A tyrosine on a loop of TonB, a protein from Alteromonadales, sits amid several nonpolar side chains of a 71-residue minibinder. All structures and effects on binding described here are predictions, and none has been measured.

Target (possibly a single domain): MRRILFLTSALALSACNSTSVVQDSGIQPIDFVGDKNALEKMWIVSKNDYPIYPTDAARRGISGCVDFSFVIDSEGKAQNIQVIKAIPDSTFISSATKSLKKFRWQPTKSNDERQPAITTLQLDFSTTPVMKVAECIAGDA

Starting binder: EKTYRFNVKARPNDDTEGYDVEVTVSSDRVTVTLYGPPPSDDLELVIATEEIDGGLVPVPYYERKDDDDDQ

Predicted starting complex, target first:
Amino acid sequence: MRRILFLTSALALSACNSTSVVQDSGIQPIDFVGDKNALEKMWIVSKNDYPIYPTDAARRGISGCVDFSFVIDSEGKAQNIQVIKAIPDSTFISSATKSLKKFRWQPTKSNDERQPAITTLQLDFSTTPVMKVAECIAGDA
Amino acid sequence: EKTYRFNVKARPNDDTEGYDVEVTVSSDRVTVTLYGPPPSDDLELVIATEEIDGGLVPVPYYERKDDDDDQ
């Protein structure tokens, strides 16, 4: 048998394989930012993981927060995680991010289609009964 | 929104007073509150999750910071 010199056009090869995305079907997420009542009608937290309070911050009495924006995908996982607030600076980001990545959501009966959702979650770290960091108190009703 | 309050010992067999921890959970916010300084620099507070009666419940404990160097 002779070797066949492939004259294959490169076209056919590269067409299909590298463009997979995490999202099921490319359904656009609905924006529920600032509307937690509407989000709760579609998605319920089914698993969460609590952040580790960084030991140095706890010993120094440093309180703070991290607020995230993200997408709940059709599998009930957080995707496209963005830090929208972190106080003080990077102190709590790593712990908070690790916790958020372990959260899971289940769709409600009103969401049989597993509609992806844009939402937020704030993780607070406090050494006092009432949060004293003003930038972390925002969002009262 | 649910609030959980714990008194956590630095070691399993510790007879001293523990360390108060509070966890508050809602759909858009989780708050971890530590009352007072941690027991030592060698310990970090871990809040595991256990399934109890079909629900996920936080279970805090102090664990030695990792010694990954070598087994």

That tyrosine is the target's Y50. Nearby, the binder's third strand pairs with the target's strand at Q122, D124 and S126, and a binder loop meets the helix bearing R59. Each trial mutates the incumbent, the best binder so far, and is compared with it.

## Trial 1: positions 32 and 58

Binder V32, on the pairing strand, rests against target P51, and binder P58 against Y50. What happens with V32→Y and P58→A?

The variant ranks far lower, with no reliable bound arrangement. Tyrosine may crowd the strand pairing, or alanine may cover Y50 too thinly.

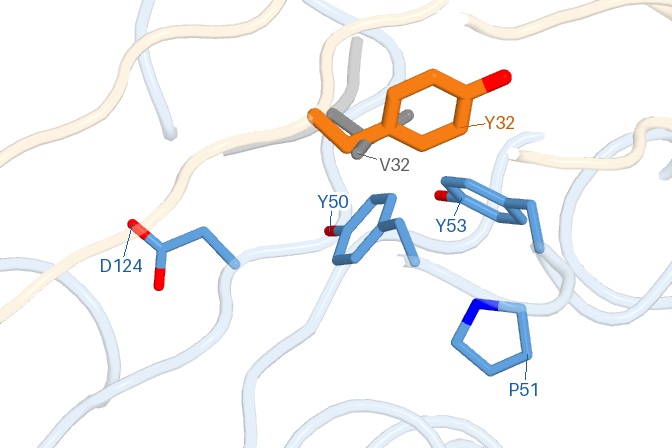
V32→Y near target Y50, P51 and Y53, with the old side chain gray, the new one orange and the target blue. These views use one predicted model apiece and draw its polar contacts as dashes; the text counts only contacts that most of the models share.

## Trial 2: positions 28 and 30

The binder's loop residue D28 makes a backbone hydrogen bond with target Q122, while V30 touches target Y50 and L123. How do D28→G and V30→I fare?

They rank higher, and this design becomes the incumbent. Glycine keeps the backbone bond, and isoleucine also reaches target F103. Its extra carbon plausibly fills a hydrophobic hollow, though either mutation could contribute.

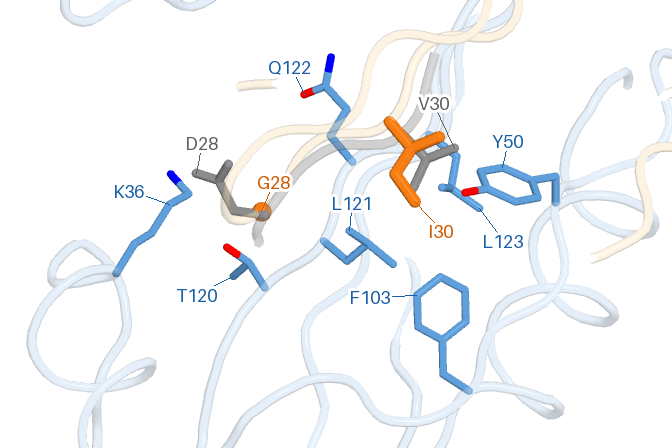
V30→I and D28→G with target Y50, F103, Q122 and L123.

## Trial 3: positions 27 and 47

Binder S27, in a loop, hydrogen-bonds to target E40, and I47, on the fourth strand, lies against target Y50. What follows from S27→A and I47→G?

Binding is far less likely, by the model. Alanine still touches target K36 but lacks the hydroxyl for E40, and glycine only grazes Y50. Uncovering the ring and loosening a strand may both be costly.

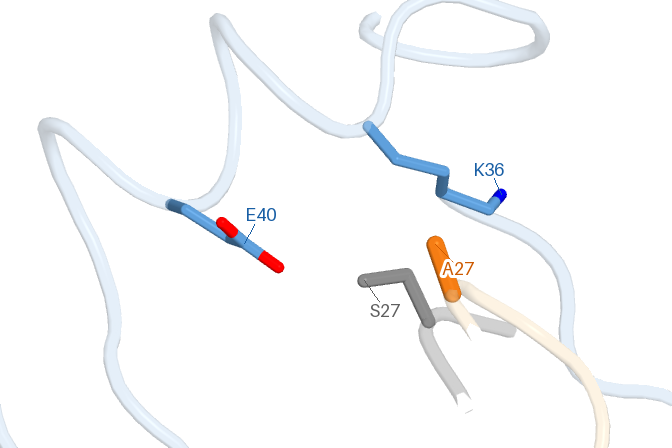
S27→A beside target K36 and E40.

## Trial 4: positions 30 and 45

Binder I30 nestles among target Y50, F103 and L123, whereas L45 just brushes target I52 and Y53. How does the interface respond to I30→E and L45→D?

The design ranks far lower, and the model cannot place it confidently. Burying a carboxylate among nonpolar groups is a likely cause, although aspartate could also destabilize the fourth strand.

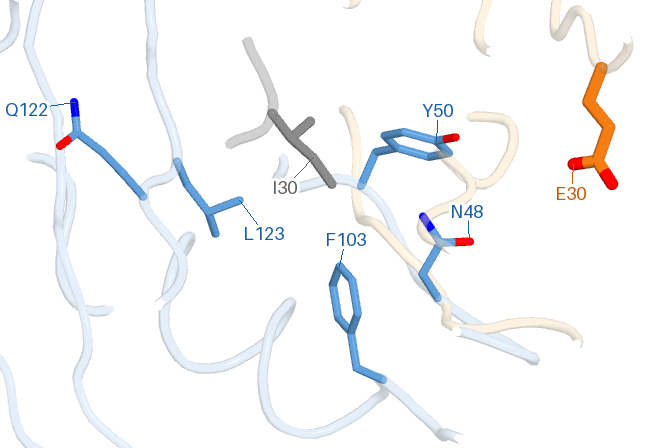
I30→E, laid onto the earlier design's pose, near target Y50, F103 and L123.

## Trial 5: positions 29 and 41

Binder R29 forms a salt bridge with target D124, and binder D41 forms one with target R59. What do R29→Y and D41→N do?

They make a poorer predicted binder. Tyrosine still touches target Q122 and asparagine hydrogen-bonds to R59, but both charge pairs disappear, which may explain the drop.

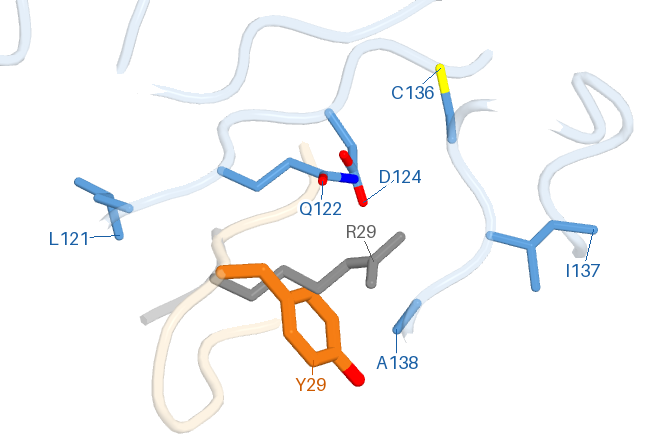
R29→Y near target Q122, D124 and C136.

## Trial 6: positions 44 and 56

Binder E44 contacts target I52, and L56, on the fifth strand, lies along target V45, S46 and K47. Where do E44→R and L56→E leave the design?

It ranks about level, so the incumbent stays. Arginine preserves the I52 contact, while glutamate only skims S46 and K47. The leucine's packing appears dispensable.

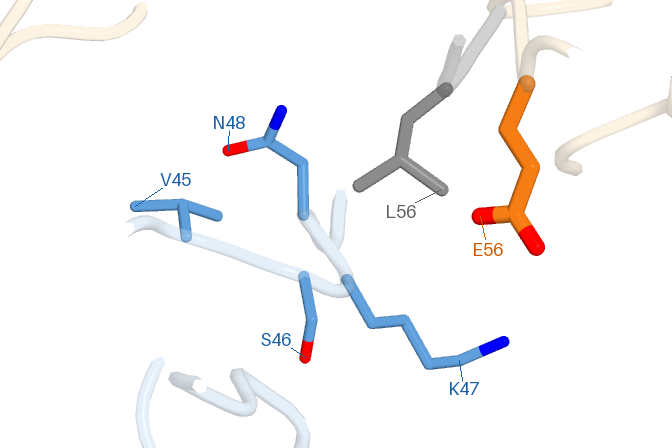
L56→E beside target V45, S46, K47 and N48.

## Trial 7: positions 1 and 32

Binder E1 has no lasting target contact, and V32 sits against target P51. What comes of E1→Q and V32→I?

The result is a better predicted binder, and both mutations are kept. Glutamine stays clear of the target, and isoleucine has the same partners as valine. A snugger fit against P51 is plausible, but the contacts do not establish it.

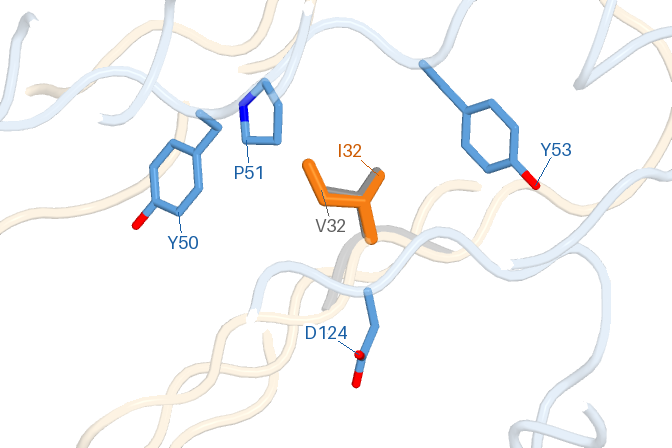
V32→I near target Y50, P51 and Y53.

## Trial 8: positions 49 and 56

Binder T49 hydrogen-bonds to target N48, and L56 touches target S46 and K47. What is the effect of T49→P with L56→E?

This pair ranks higher and is carried forward. Proline settles against target Y50, and glutamate now hydrogen-bonds to both N48 and Y50. Since the same glutamate brought no gain in trial 6, it may depend on proline freeing N48 or reshaping the strand.

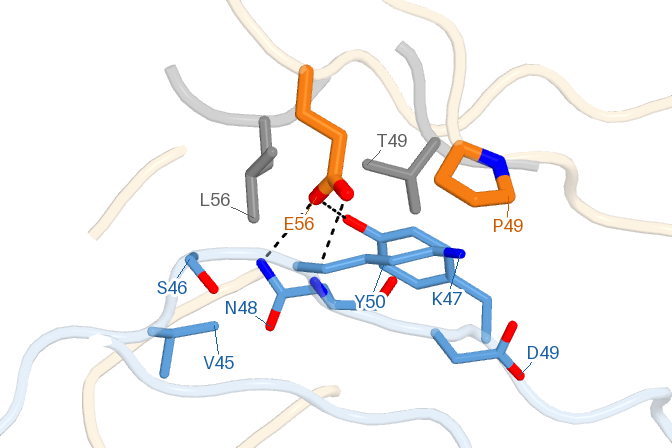
L56→E and T49→P with target K47, N48 and Y50.

## Trial 9: positions 15 and 51

Neither the binder's loop residue D15 nor its strand residue E51 touches the target consistently. How do D15→P and E51→I compare?

The variant ranks lower. The new residues also stay off the target, so contacts offer no explanation, and the binder's own fold may be affected.

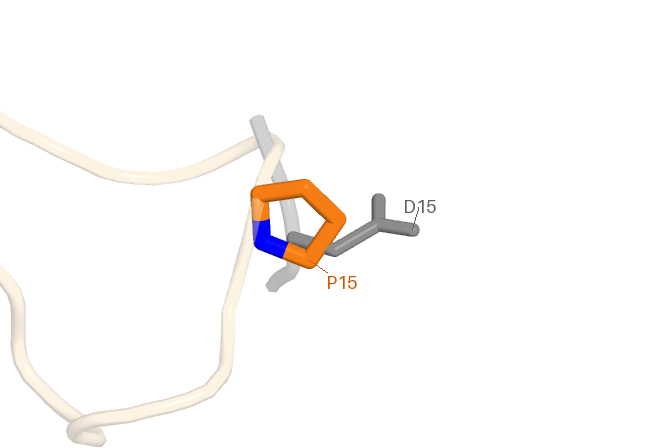
D15→P, with no target residue close enough to draw.

## Trial 10: positions 47 and 68

Binder I47 leans on target Y50, while D68 lies in the tail, without a regular partner. What do I47→V and D68→P bring?

The model finds binding less likely. Valine still meets Y50, proline gains no contact, and binder P38 loses a backbone bond to target R59. As with glycine in trial 3, a smaller residue at 47 may cover the ring less well.

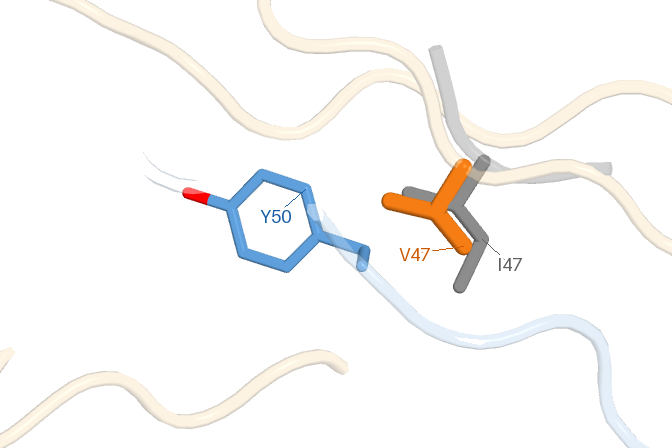
I47→V beside target Y50.

## Trial 11: positions 49 and 56

Binder P49 touches target Y50, and E56 hydrogen-bonds to target N48 and Y50. How does the design do with P49→Y and E56→H?

It is a poorer predicted binder. Tyrosine spreads across target K47, N48 and Y50, but histidine holds no stable contact. The wider packing apparently cannot replace glutamate's hydrogen bonds.

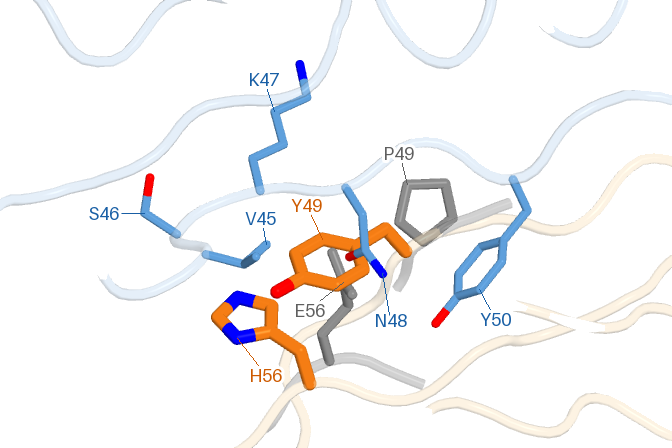
P49→Y and E56→H near target K47, N48 and Y50.

## Trial 12: positions 28 and 32

Binder G28 bonds through its backbone to target Q122, and I32 rests on target P51. What if G28→D and I32→V restore the starting residues?

The ranking falls, even though aspartate gains a salt bridge with target K36. Valine keeps the same partners, and binder P38 loses its bond to target R59. The result fits a preference for isoleucine at 32, without isolating it.

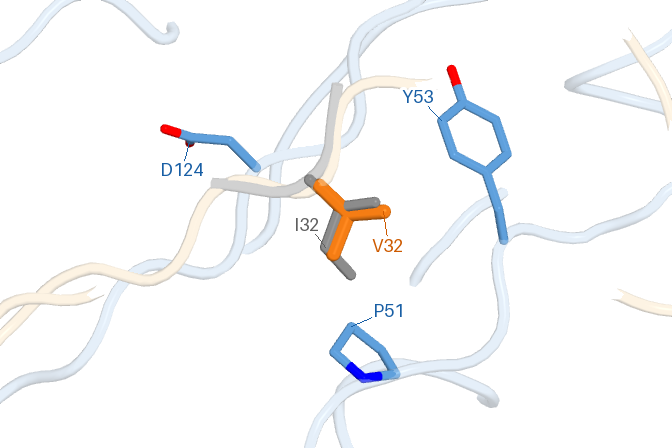
I32→V near target P51, Y53 and D124.

## Trial 13: positions 28 and 29

Next to binder G28, R29 touches target Q122, pairs with D124 and hydrogen-bonds to the backbone of C136. What results from G28→N and R29→G?

Predicted binding hardly changes, and the incumbent remains. Asparagine retains the backbone bond to Q122, while glycine gives up arginine's polar contacts. That salt bridge thus seems optional, which points toward D41→N or the tyrosine's bulk in trial 5.

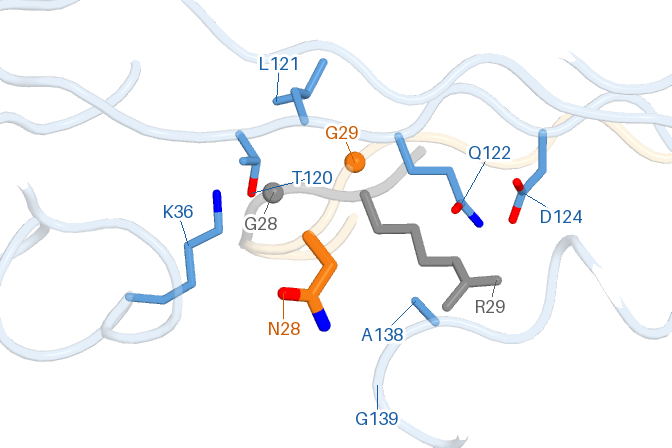
R29→G and G28→N near target K36, Q122 and D124.

## Trial 14: positions 37 and 58

Binder P37, in a loop, lies against target R59, and P58 against target Y50. How do P37→N and P58→T perform?

They rank far lower, leaving no dependable model of the complex. Both trials that replace P58 end this way, suggesting that its rigid ring matters, although each includes another mutation.

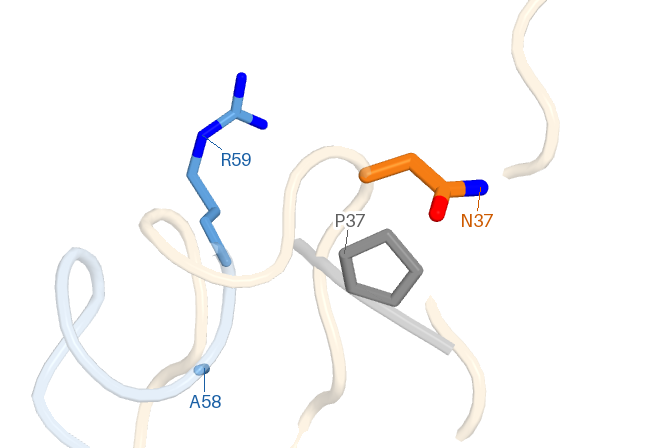
P37→N, laid onto the earlier design's pose, near target A58 and R59.

## Trial 15: positions 29 and 37

Binder R29 pairs with target D124, and P37 touches target R59. What changes with R29→K and P37→K?

The ranking is essentially unchanged, and neither is adopted. K29 keeps the salt bridge and K37 still touches R59, though binder T31 loses its hydrogen bond to D124. Tolerance at 37 casts more suspicion on P58→T in trial 14.

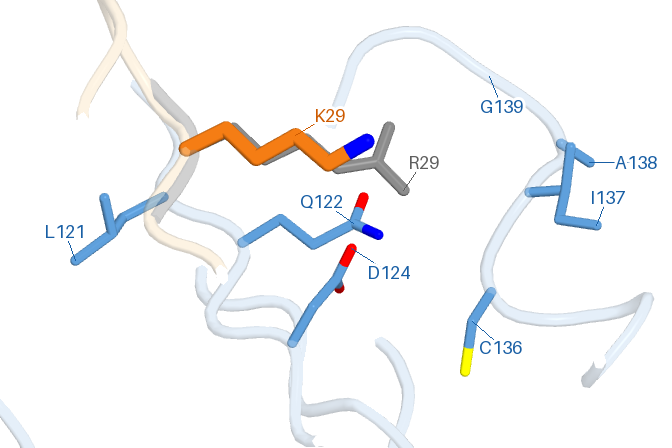
R29→K near target Q122, D124 and C136.

## Trial 16: positions 30 and 43

Binder I30 contacts target N48, Y50, F103 and L123, and the backbone of L43 hydrogen-bonds to target T55. What is the outcome of I30→V and L43→H?

Binding is less likely, by the model. Histidine keeps the backbone bond, but valine no longer reaches N48 or F103, and binder P37 and P38 lose contacts with target R59. An underfilled hollow would agree with trial 2, though histidine may share responsibility.

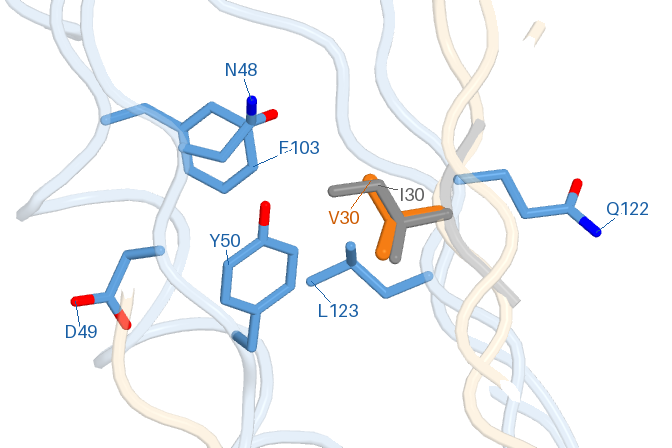
I30→V near target N48, Y50, F103 and L123.

## What this target wants

The best design comes from trial 8 and carries E1→Q, D28→G, V30→I, V32→I, T49→P and L56→E. It ranks far higher than the start, with a confidently predicted interface.

Final binder: QKTYRFNVKARPNDDTEGYDVEVTVSSGRITITLYGPPPSDDLELVIAPEEIDGGEVPVPYYERKDDDDDQ

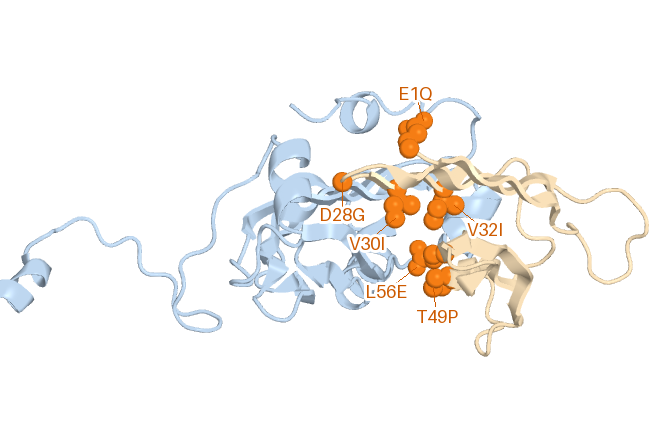
The final complex, with the target pale blue, the binder pale orange and side chains that differ from the start as orange spheres.

The predictions favor a binder strand paired with target Q122, D124 and S126, carrying isoleucine at 30 to reach F103 and at 32 to meet P51. They favor surrounding target Y50 with the binder's nonpolar V23, I47, P49 and P58, while binder E56 hydrogen-bonds to N48 and Y50. At the edges, the favored design keeps binder S27 for target E40 and binder D41 for target R59. Binder positions 29, 37 and 44 appear more forgiving.

Because the mutations come in pairs, these preferences are inferences. On that basis, the model argues against a charge at binder position 30, a bulky aromatic at 32, a smaller residue at 47 and the loss of proline at 58.